Fitting a nanobody to a RidA family protein

How does a binder cover a surface where nonpolar side chains alternate with charged ones? This site on a RidA family protein from Actinomycetes spreads that mixture across a helix, the following loop and a strand. The binder is a nanobody, and both chains are numbered sequentially, without an antibody numbering scheme. All structures and binding effects here are computed, and none is measured.

Target sequence: MPAVSDGGVAAVGCVAGADVAQVEQAYLNIATALAGIGGSFDDVAKLTIYVVDWTPDKMALLGEGVTRAVAKLGVDPVKPITLLGVAALGEPDLLVEVEATAVLDAA

Starting nanobody: QVQLQESGGGLVQAGGSLRLSCAASGSTDGIWLMGWYRQAPGKQREFVAISSETVSAYAGSVKGRFTISRDNAKNTVYLQMNSLEPEDTAVYYCNVRSIVNQYWGQGTQVTVSA

Structure prediction before any mutation:
Amino acid sequence: MPAVSDGGVAAVGCVAGADVAQVEQAYLNIATALAGIGGSFDDVAKLTIYVVDWTPDKMALLGEGVTRAVAKLGVDPVKPITLLGVAALGEPDLLVEVEATAVLDAA
Amino acid sequence: QVQLQESGGGLVQAGGSLRLSCAASGSTDGIWLMGWYRQAPGKQREFVAISSETVSAYAGSVKGRFTISRDNAKNTVYLQMNSLEPEDTAVYYCNVRSIVNQYWGQGTQVTVSA
């Protein structure tokens, strides 16, 4: 049963929704950061994804978040991915972090 | 290992429709995204559509004309292409992702004549 007591249903939904929303926002933030230095997502050589308390069933949440980001960005070039489960991230509310390694032409 | 079998390409007149299929077999546990990409001669590979179990996303150039769908029980992804235009001419590739690997099909040719 969800319901961890007070709005336990809401707490379960928040956790699931938070993972999806954080995945989506992390991808969007990467696109924004790259644009700020004259690059784009096409310049990304690899992605590293950190997930708090990763379990295989979270793959569906990652897929949904990534797909939502791609729907907004309109381009999803194929990138290599390294996925790591971690015990925690730098803030208590962070559940997902995505790091991009990009190669840009020097001026 | 994942094996991909694409089908459904061909020659069609502008305004026509085609439906592509891509069936994944082998070690299909952990597949989380399936999608379609295309490459026209002399151009870089271009994203067309991807689907998670629940959500689909499209490139702007095909939105409203193409529909991606999945049969998760059969690990098969489809691309319904309507209102085809000559600029849709390309080799269409199926792409699937597992946890750390990506798999590409051999491609199926779609040719749209004016």

Each round alters the current lead, the best design up to that point.

1. Binder Leu33, in CDR1, rests against target Gly63. What follows from changing leucine 33 to serine?

Prediction: Binding is weaker in the model, so leucine stays. Ser33 has no steady partner, binder Trp32 loses target Leu62 and Ile81, and binder Ile50 loses target Val70. Nonpolar bulk here probably supports the neighbouring packing.

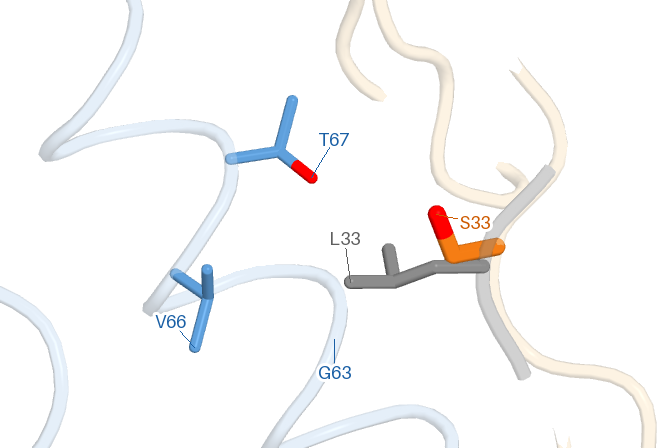
Leucine 33 to serine, with the old side chain gray, the new one orange, and target Gly63, Val66 and Thr67 blue. Only one of the repeated predictions is pictured each time, with dashes for its possible hydrogen bonds; the discussion ignores those that don't recur across predictions.

2. In CDR3, Ile99 contacts target Met59 and Leu83. How does isoleucine 99 to phenylalanine fare?

Prediction: The modelled interface improves, and Phe99 joins the current lead. The ring only grazes target Pro56, Met59 and Ile81, while binder Trp32 loses target Val66, so the contacts do not explain the gain.

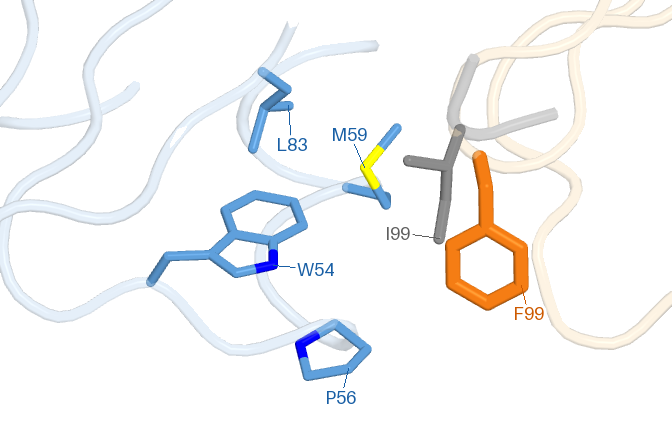
Isoleucine 99 to phenylalanine beside target Trp54, Pro56, Met59 and Leu83.

3. CDR2's Val55 meets target Glu64, Thr67 and Arg68. CDR3's Arg97 touches target Ile81 and hydrogen-bonds to the backbone of target Lys79. What do valine 55 to isoleucine and arginine 97 to methionine do together?

Prediction: Predicted affinity rises, and both substitutions carry forward. Ile55 keeps the same partners, while Met97 settles against target Val78. Binder Phe47 gains target Val75, and binder Phe99 gains target Met59. Added nonpolar packing may outweigh the lost hydrogen bond, though neither substitution is tested alone.

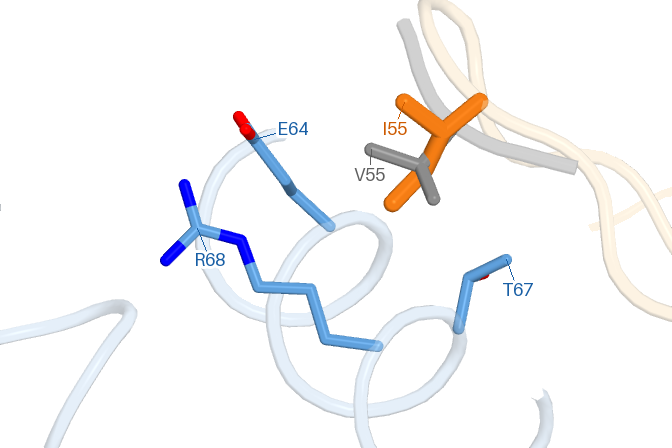
Valine 55 to isoleucine beside target Glu64, Thr67 and Arg68.

4. CDR1's Thr28 has no steady target contact, while CDR2's Ile55 meets target Glu64, Thr67 and Arg68. What about threonine 28 to isoleucine with isoleucine 55 to valine?

Prediction: Predicted binding is about the same, and the current lead stands. Ile28 finds no partner and Val55 keeps the existing ones, although binder Ile50 loses target Thr67. This hints that isoleucine's extra carbon at position 55 matters little.

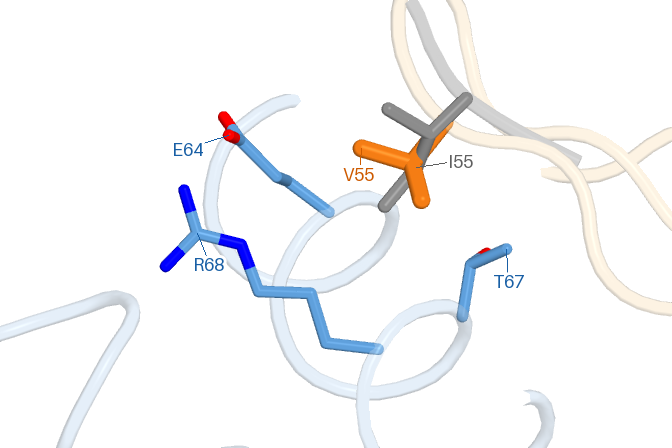
Isoleucine 55 to valine beside target Glu64, Thr67 and Arg68.

5. Binder Met97 lies against target Val78. What is the effect of methionine 97 to glutamine?

Prediction: The variant is inferior by the score, so methionine remains. Gln97 only brushes target Val78 and Ile81. Its polar amide probably suits these hydrocarbon side chains less well than methionine's similarly sized thioether.

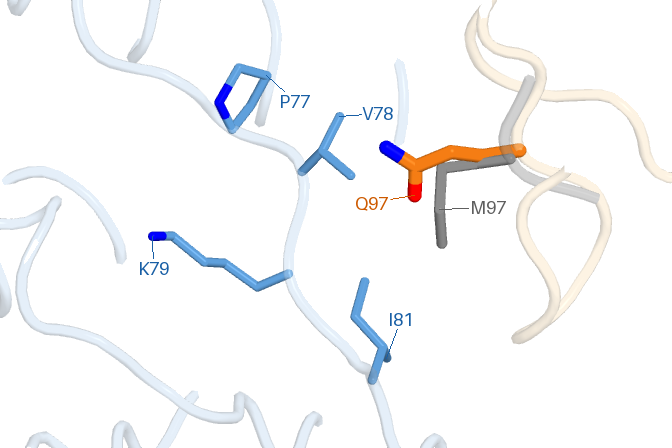
Methionine 97 to glutamine near target Pro77, Val78, Lys79 and Ile81.

6. CDR1's Trp32 spans target Met59, Leu62, Gly63 and Ile81, and CDR3's Phe99 also touches Met59. How do tryptophan 32 to phenylalanine and phenylalanine 99 to isoleucine fare?

Prediction: Predicted affinity falls sharply, and neither is kept. Phe32 retains the helix contacts but misses target Ile81, while Ile99 meets target Trp54 and Met59. Binder Val100 loses Ile81 too. The smaller ring may fail to bridge helix and strand, but round 2 is also reversed, so the loss cannot be assigned to either substitution alone.

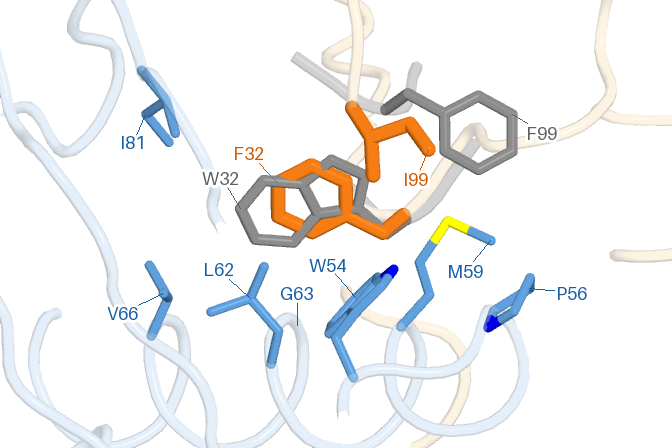
Tryptophan 32 to phenylalanine and phenylalanine 99 to isoleucine near target Trp54, Met59, Leu62, Gly63 and Ile81.

7. CDR3's Asn95 skims target Val78. What comes of asparagine 95 to aspartate?

Prediction: The modelled interface holds about level, and asparagine stays. Asp95 skims the same residue, perhaps too lightly for the new charge to matter.

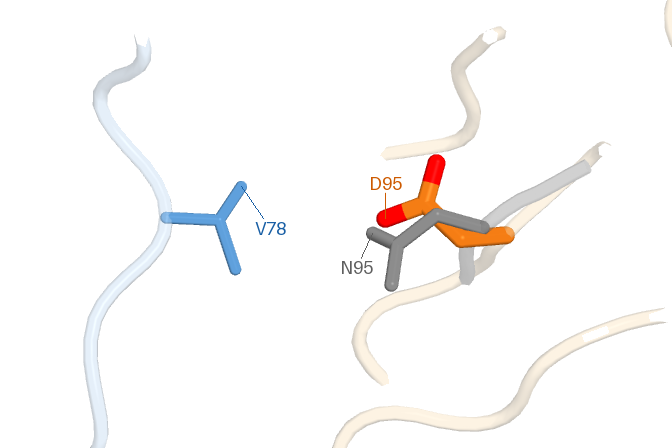
Asparagine 95 to aspartate near target Val78.

8. CDR2's Ala57 sits against target Val70 and Ala71. How does alanine 57 to phenylalanine turn out?

Prediction: Predicted binding is far weaker, and alanine is retained. The nanobody cannot be placed reliably, so new contacts are unknown. The ring plausibly needs more room than this close approach to the helix allows.

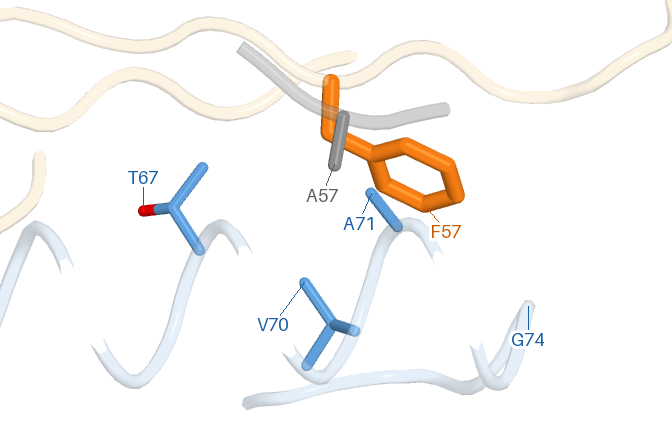
Alanine 57 to phenylalanine with target Thr67, Val70, Ala71 and Gly74.

9. CDR2's Ser52 touches target Gly63. What does serine 52 to arginine do?

Prediction: The modelled interface deteriorates greatly, so serine stays. Arg52 reaches target Ala60, Gly63, Glu64 and Thr67, but forms no salt bridge with the glutamate, and binder Leu33 loses Gly63. Glycine lets a partner come close to the helix, and a long side chain probably disturbs that fit.

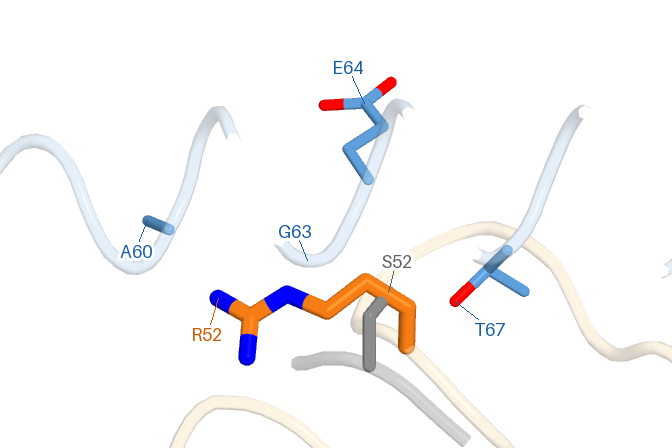
Serine 52 to arginine beside target Ala60, Gly63, Glu64 and Thr67.

10. In CDR2, Ile55 contacts target Glu64, Thr67 and Arg68, and Ser56 brushes Thr67. What follows from isoleucine 55 to glutamine with serine 56 to histidine?

Prediction: The pair roughly ties with the current lead by the score and is not adopted. Gln55 keeps only target Thr67, while His56 grazes target Thr67 and Ala71. This part of CDR2 appears to tolerate polar side chains.

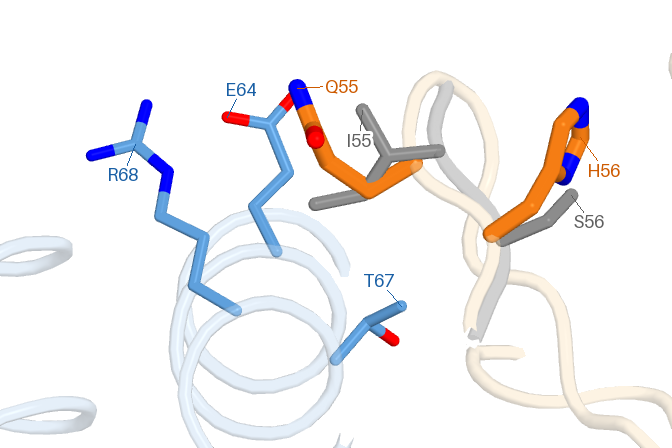
Isoleucine 55 to glutamine and serine 56 to histidine near target Glu64, Thr67 and Arg68.

11. Binder Ser52 still rests on target Gly63. How does serine 52 to methionine fare?

Prediction: Predicted affinity drops steeply, and the substitution is discarded. Met52 touches target Ala60, Gly63 and Thr67. Despite gains elsewhere, binder Leu33 again loses Gly63, and binder Phe47 loses target Pro77. Since methionine is uncharged, size is the likelier problem it shares with arginine.

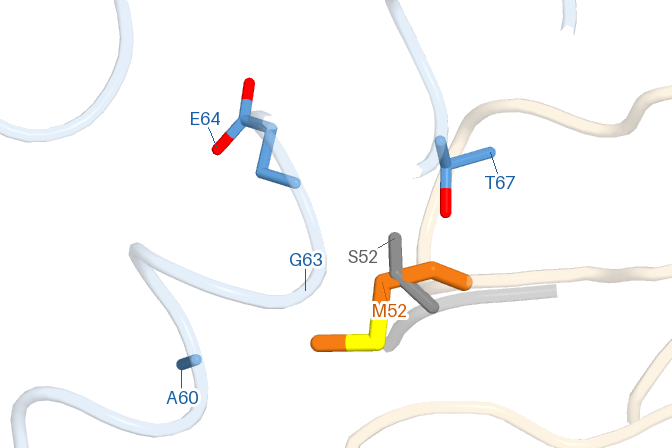
Serine 52 to methionine beside target Ala60, Gly63, Glu64 and Thr67.

12. Binder Ile55 meets target Glu64, Thr67 and Arg68, and binder Ala57 meets target Val70 and Ala71. What about isoleucine 55 to arginine with alanine 57 to phenylalanine?

Prediction: The pair is far inferior by the score and is dropped. No dependable binding arrangement emerges. Phe57 alone does the same in round 8, so little can be learned about Arg55.

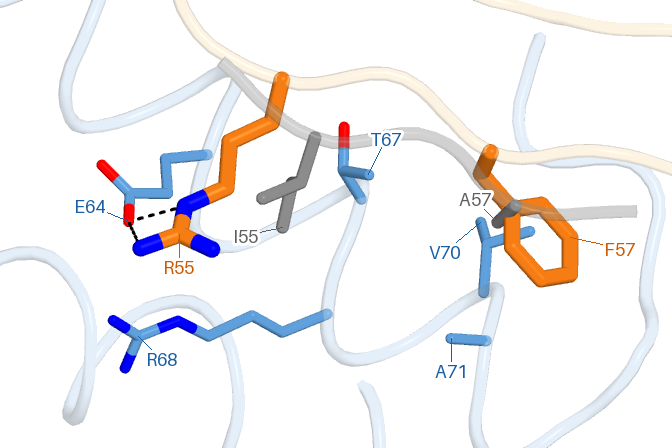
Isoleucine 55 to arginine and alanine 57 to phenylalanine with target Glu64, Thr67, Arg68, Val70 and Ala71.

13. Binder Leu33 contacts target Gly63. What comes of leucine 33 to phenylalanine?

Prediction: Predicted affinity hardly moves, so leucine remains. Phe33 instead meets target Val66, Pro77 and Val78, and binder Trp32 adds target Ile49 and Val66. However, binder Ser52 loses target Gly63 and binder Ile55 loses target Glu64. The gains and losses apparently cancel.

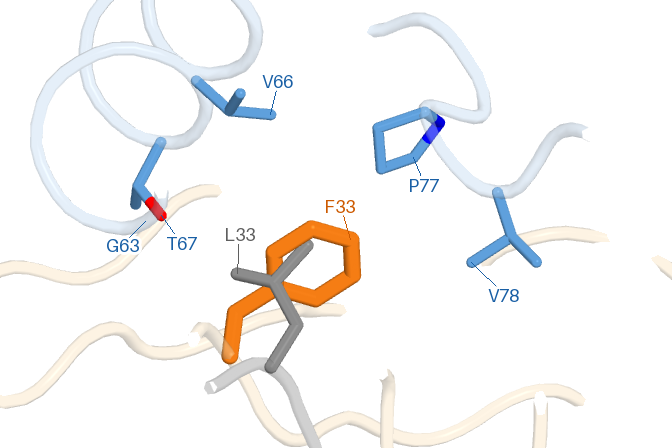
Leucine 33 to phenylalanine near target Gly63, Val66, Pro77 and Val78.

14. In CDR3, Val100 touches target Ile81 and Gln102 touches target Val78. What do valine 100 to leucine and glutamine 102 to tryptophan do?

Prediction: Computed binding is much weaker, and neither is kept. Leu100 shifts to target Met59 and Leu83, while Trp102 contacts target Val78 and hydrogen-bonds to the Lys79 backbone. Binder Arg45 gains a salt bridge with target Asp76, but binder Trp32 loses target Ile81, and binder Phe47 loses target Val75 and Pro77. The combined bulk may displace packing worth more than the new contacts.

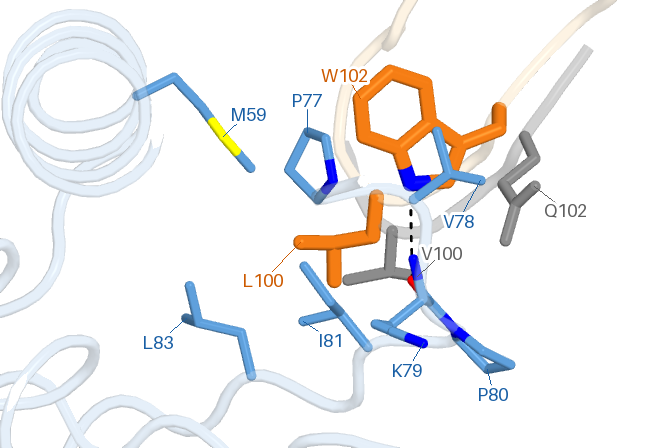
Valine 100 to leucine and glutamine 102 to tryptophan near target Met59, Val78, Lys79, Ile81 and Leu83.

15. In CDR2, Ile50 contacts target Thr67, Val70 and Pro77, and Thr54 skims target Glu64. How do isoleucine 50 to threonine and threonine 54 to serine turn out?

Prediction: The pair comes out ahead in the prediction and enters the current lead. Thr50 keeps only target Pro77, and Ser54 still skims Glu64. Binder Trp32 gains target Val66, binder Asn95 gains target Val78, and binder Leu33 trades target Gly63 for Pro77, while binder Ile55 loses target Glu64. Smaller side chains may let their neighbours settle, though the separate contributions are unknown.

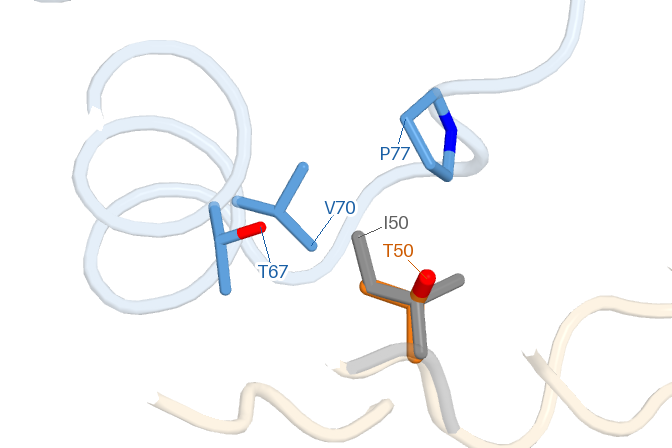
Isoleucine 50 to threonine beside target Thr67, Val70 and Pro77.

16. CDR1's Gly30 grazes target Met59, while CDR3's Gln102 contacts target Val78 and hydrogen-bonds to the Lys79 backbone. What follows from glycine 30 to leucine with glutamine 102 to methionine?

Prediction: Modelled binding is essentially unchanged, and the current lead stands. Leu30 reaches target Pro56, and Met102 lies along target Val78, Lys79 and Pro80. Binder Phe99 moves from target Pro56 and Met59 to Trp54 and Leu83. New packing may offset the lost hydrogen bond.

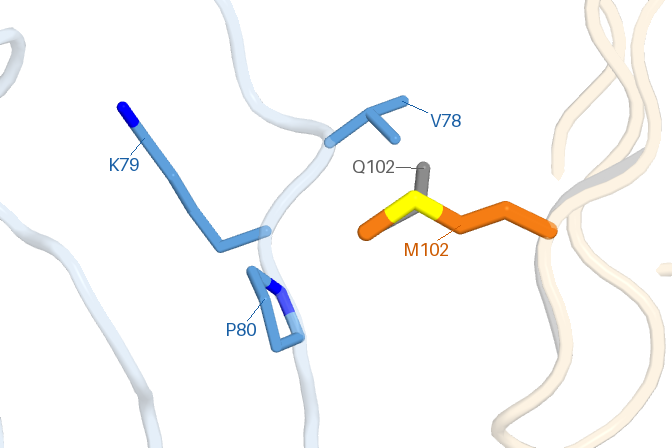
Glutamine 102 to methionine beside target Val78, Lys79 and Pro80.

17. Binder Leu33 rests on target Pro77, and binder Ser52 on target Gly63. What about leucine 33 to lysine with serine 52 to aspartate?

Prediction: The pair comes out far behind in the prediction and is set aside, with no trustworthy placement on the target. Burying charges against proline and glycine is probably costly, but either substitution could be responsible.

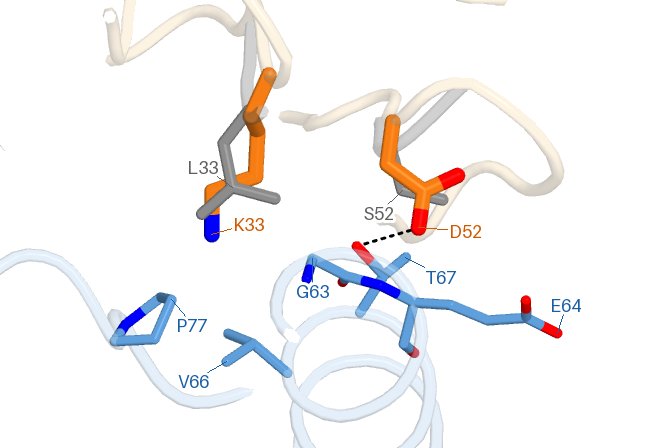
Leucine 33 to lysine and serine 52 to aspartate with target Gly63, Glu64, Val66, Thr67 and Pro77.

The best design overall comes from round 15 and differs from the start by Thr50, Ser54, Ile55, Met97 and Phe99. It is far superior to the starting nanobody by the score, and its interface is confidently modelled.

Final nanobody: QVQLQESGGGLVQAGGSLRLSCAASGSTDGIWLMGWYRQAPGKQREFVATSSESISAYAGSVKGRFTISRDNAKNTVYLQMNSLEPEDTAVYYCNVMSFVNQYWGQGTQVTVSA

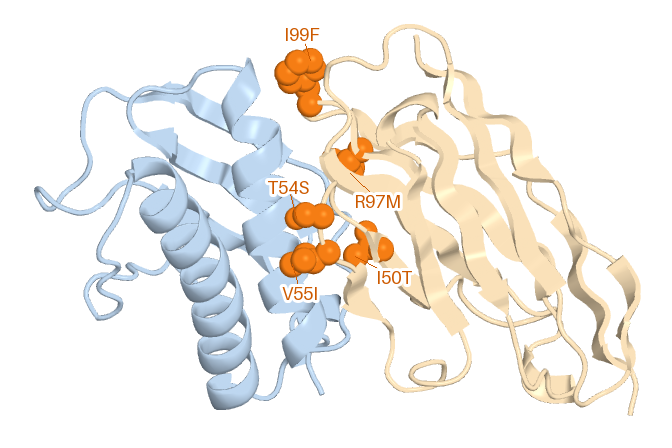
The final complex, with the target pale blue, the binder pale orange and the side chains that differ from the start as orange spheres.

What does this target want from a binder? The predictions favor a largely nonpolar face with small residues near the helix. Binder Trp32 bridges that helix and target Ile81, which binder Val100 also touches. In the framework, Phe47 covers target Val70 and the loop from Gly74 to Pro77, while Tyr37 hydrogen-bonds to target Asp76, though neither is tested by substitution. Binder Gln102 adds a hydrogen bond to the target backbone.

Elsewhere on the binder, the predictions favor leucine or phenylalanine at 33, methionine over glutamine at 97, phenylalanine over isoleucine at 99, and Thr50 with Ser54 as a pair. Positions 55 and 95 allow some variation. They argue for keeping Ser52 and Ala57 small, and against serine at 33, charges at both 33 and 52, or enlarging 100 and 102 together.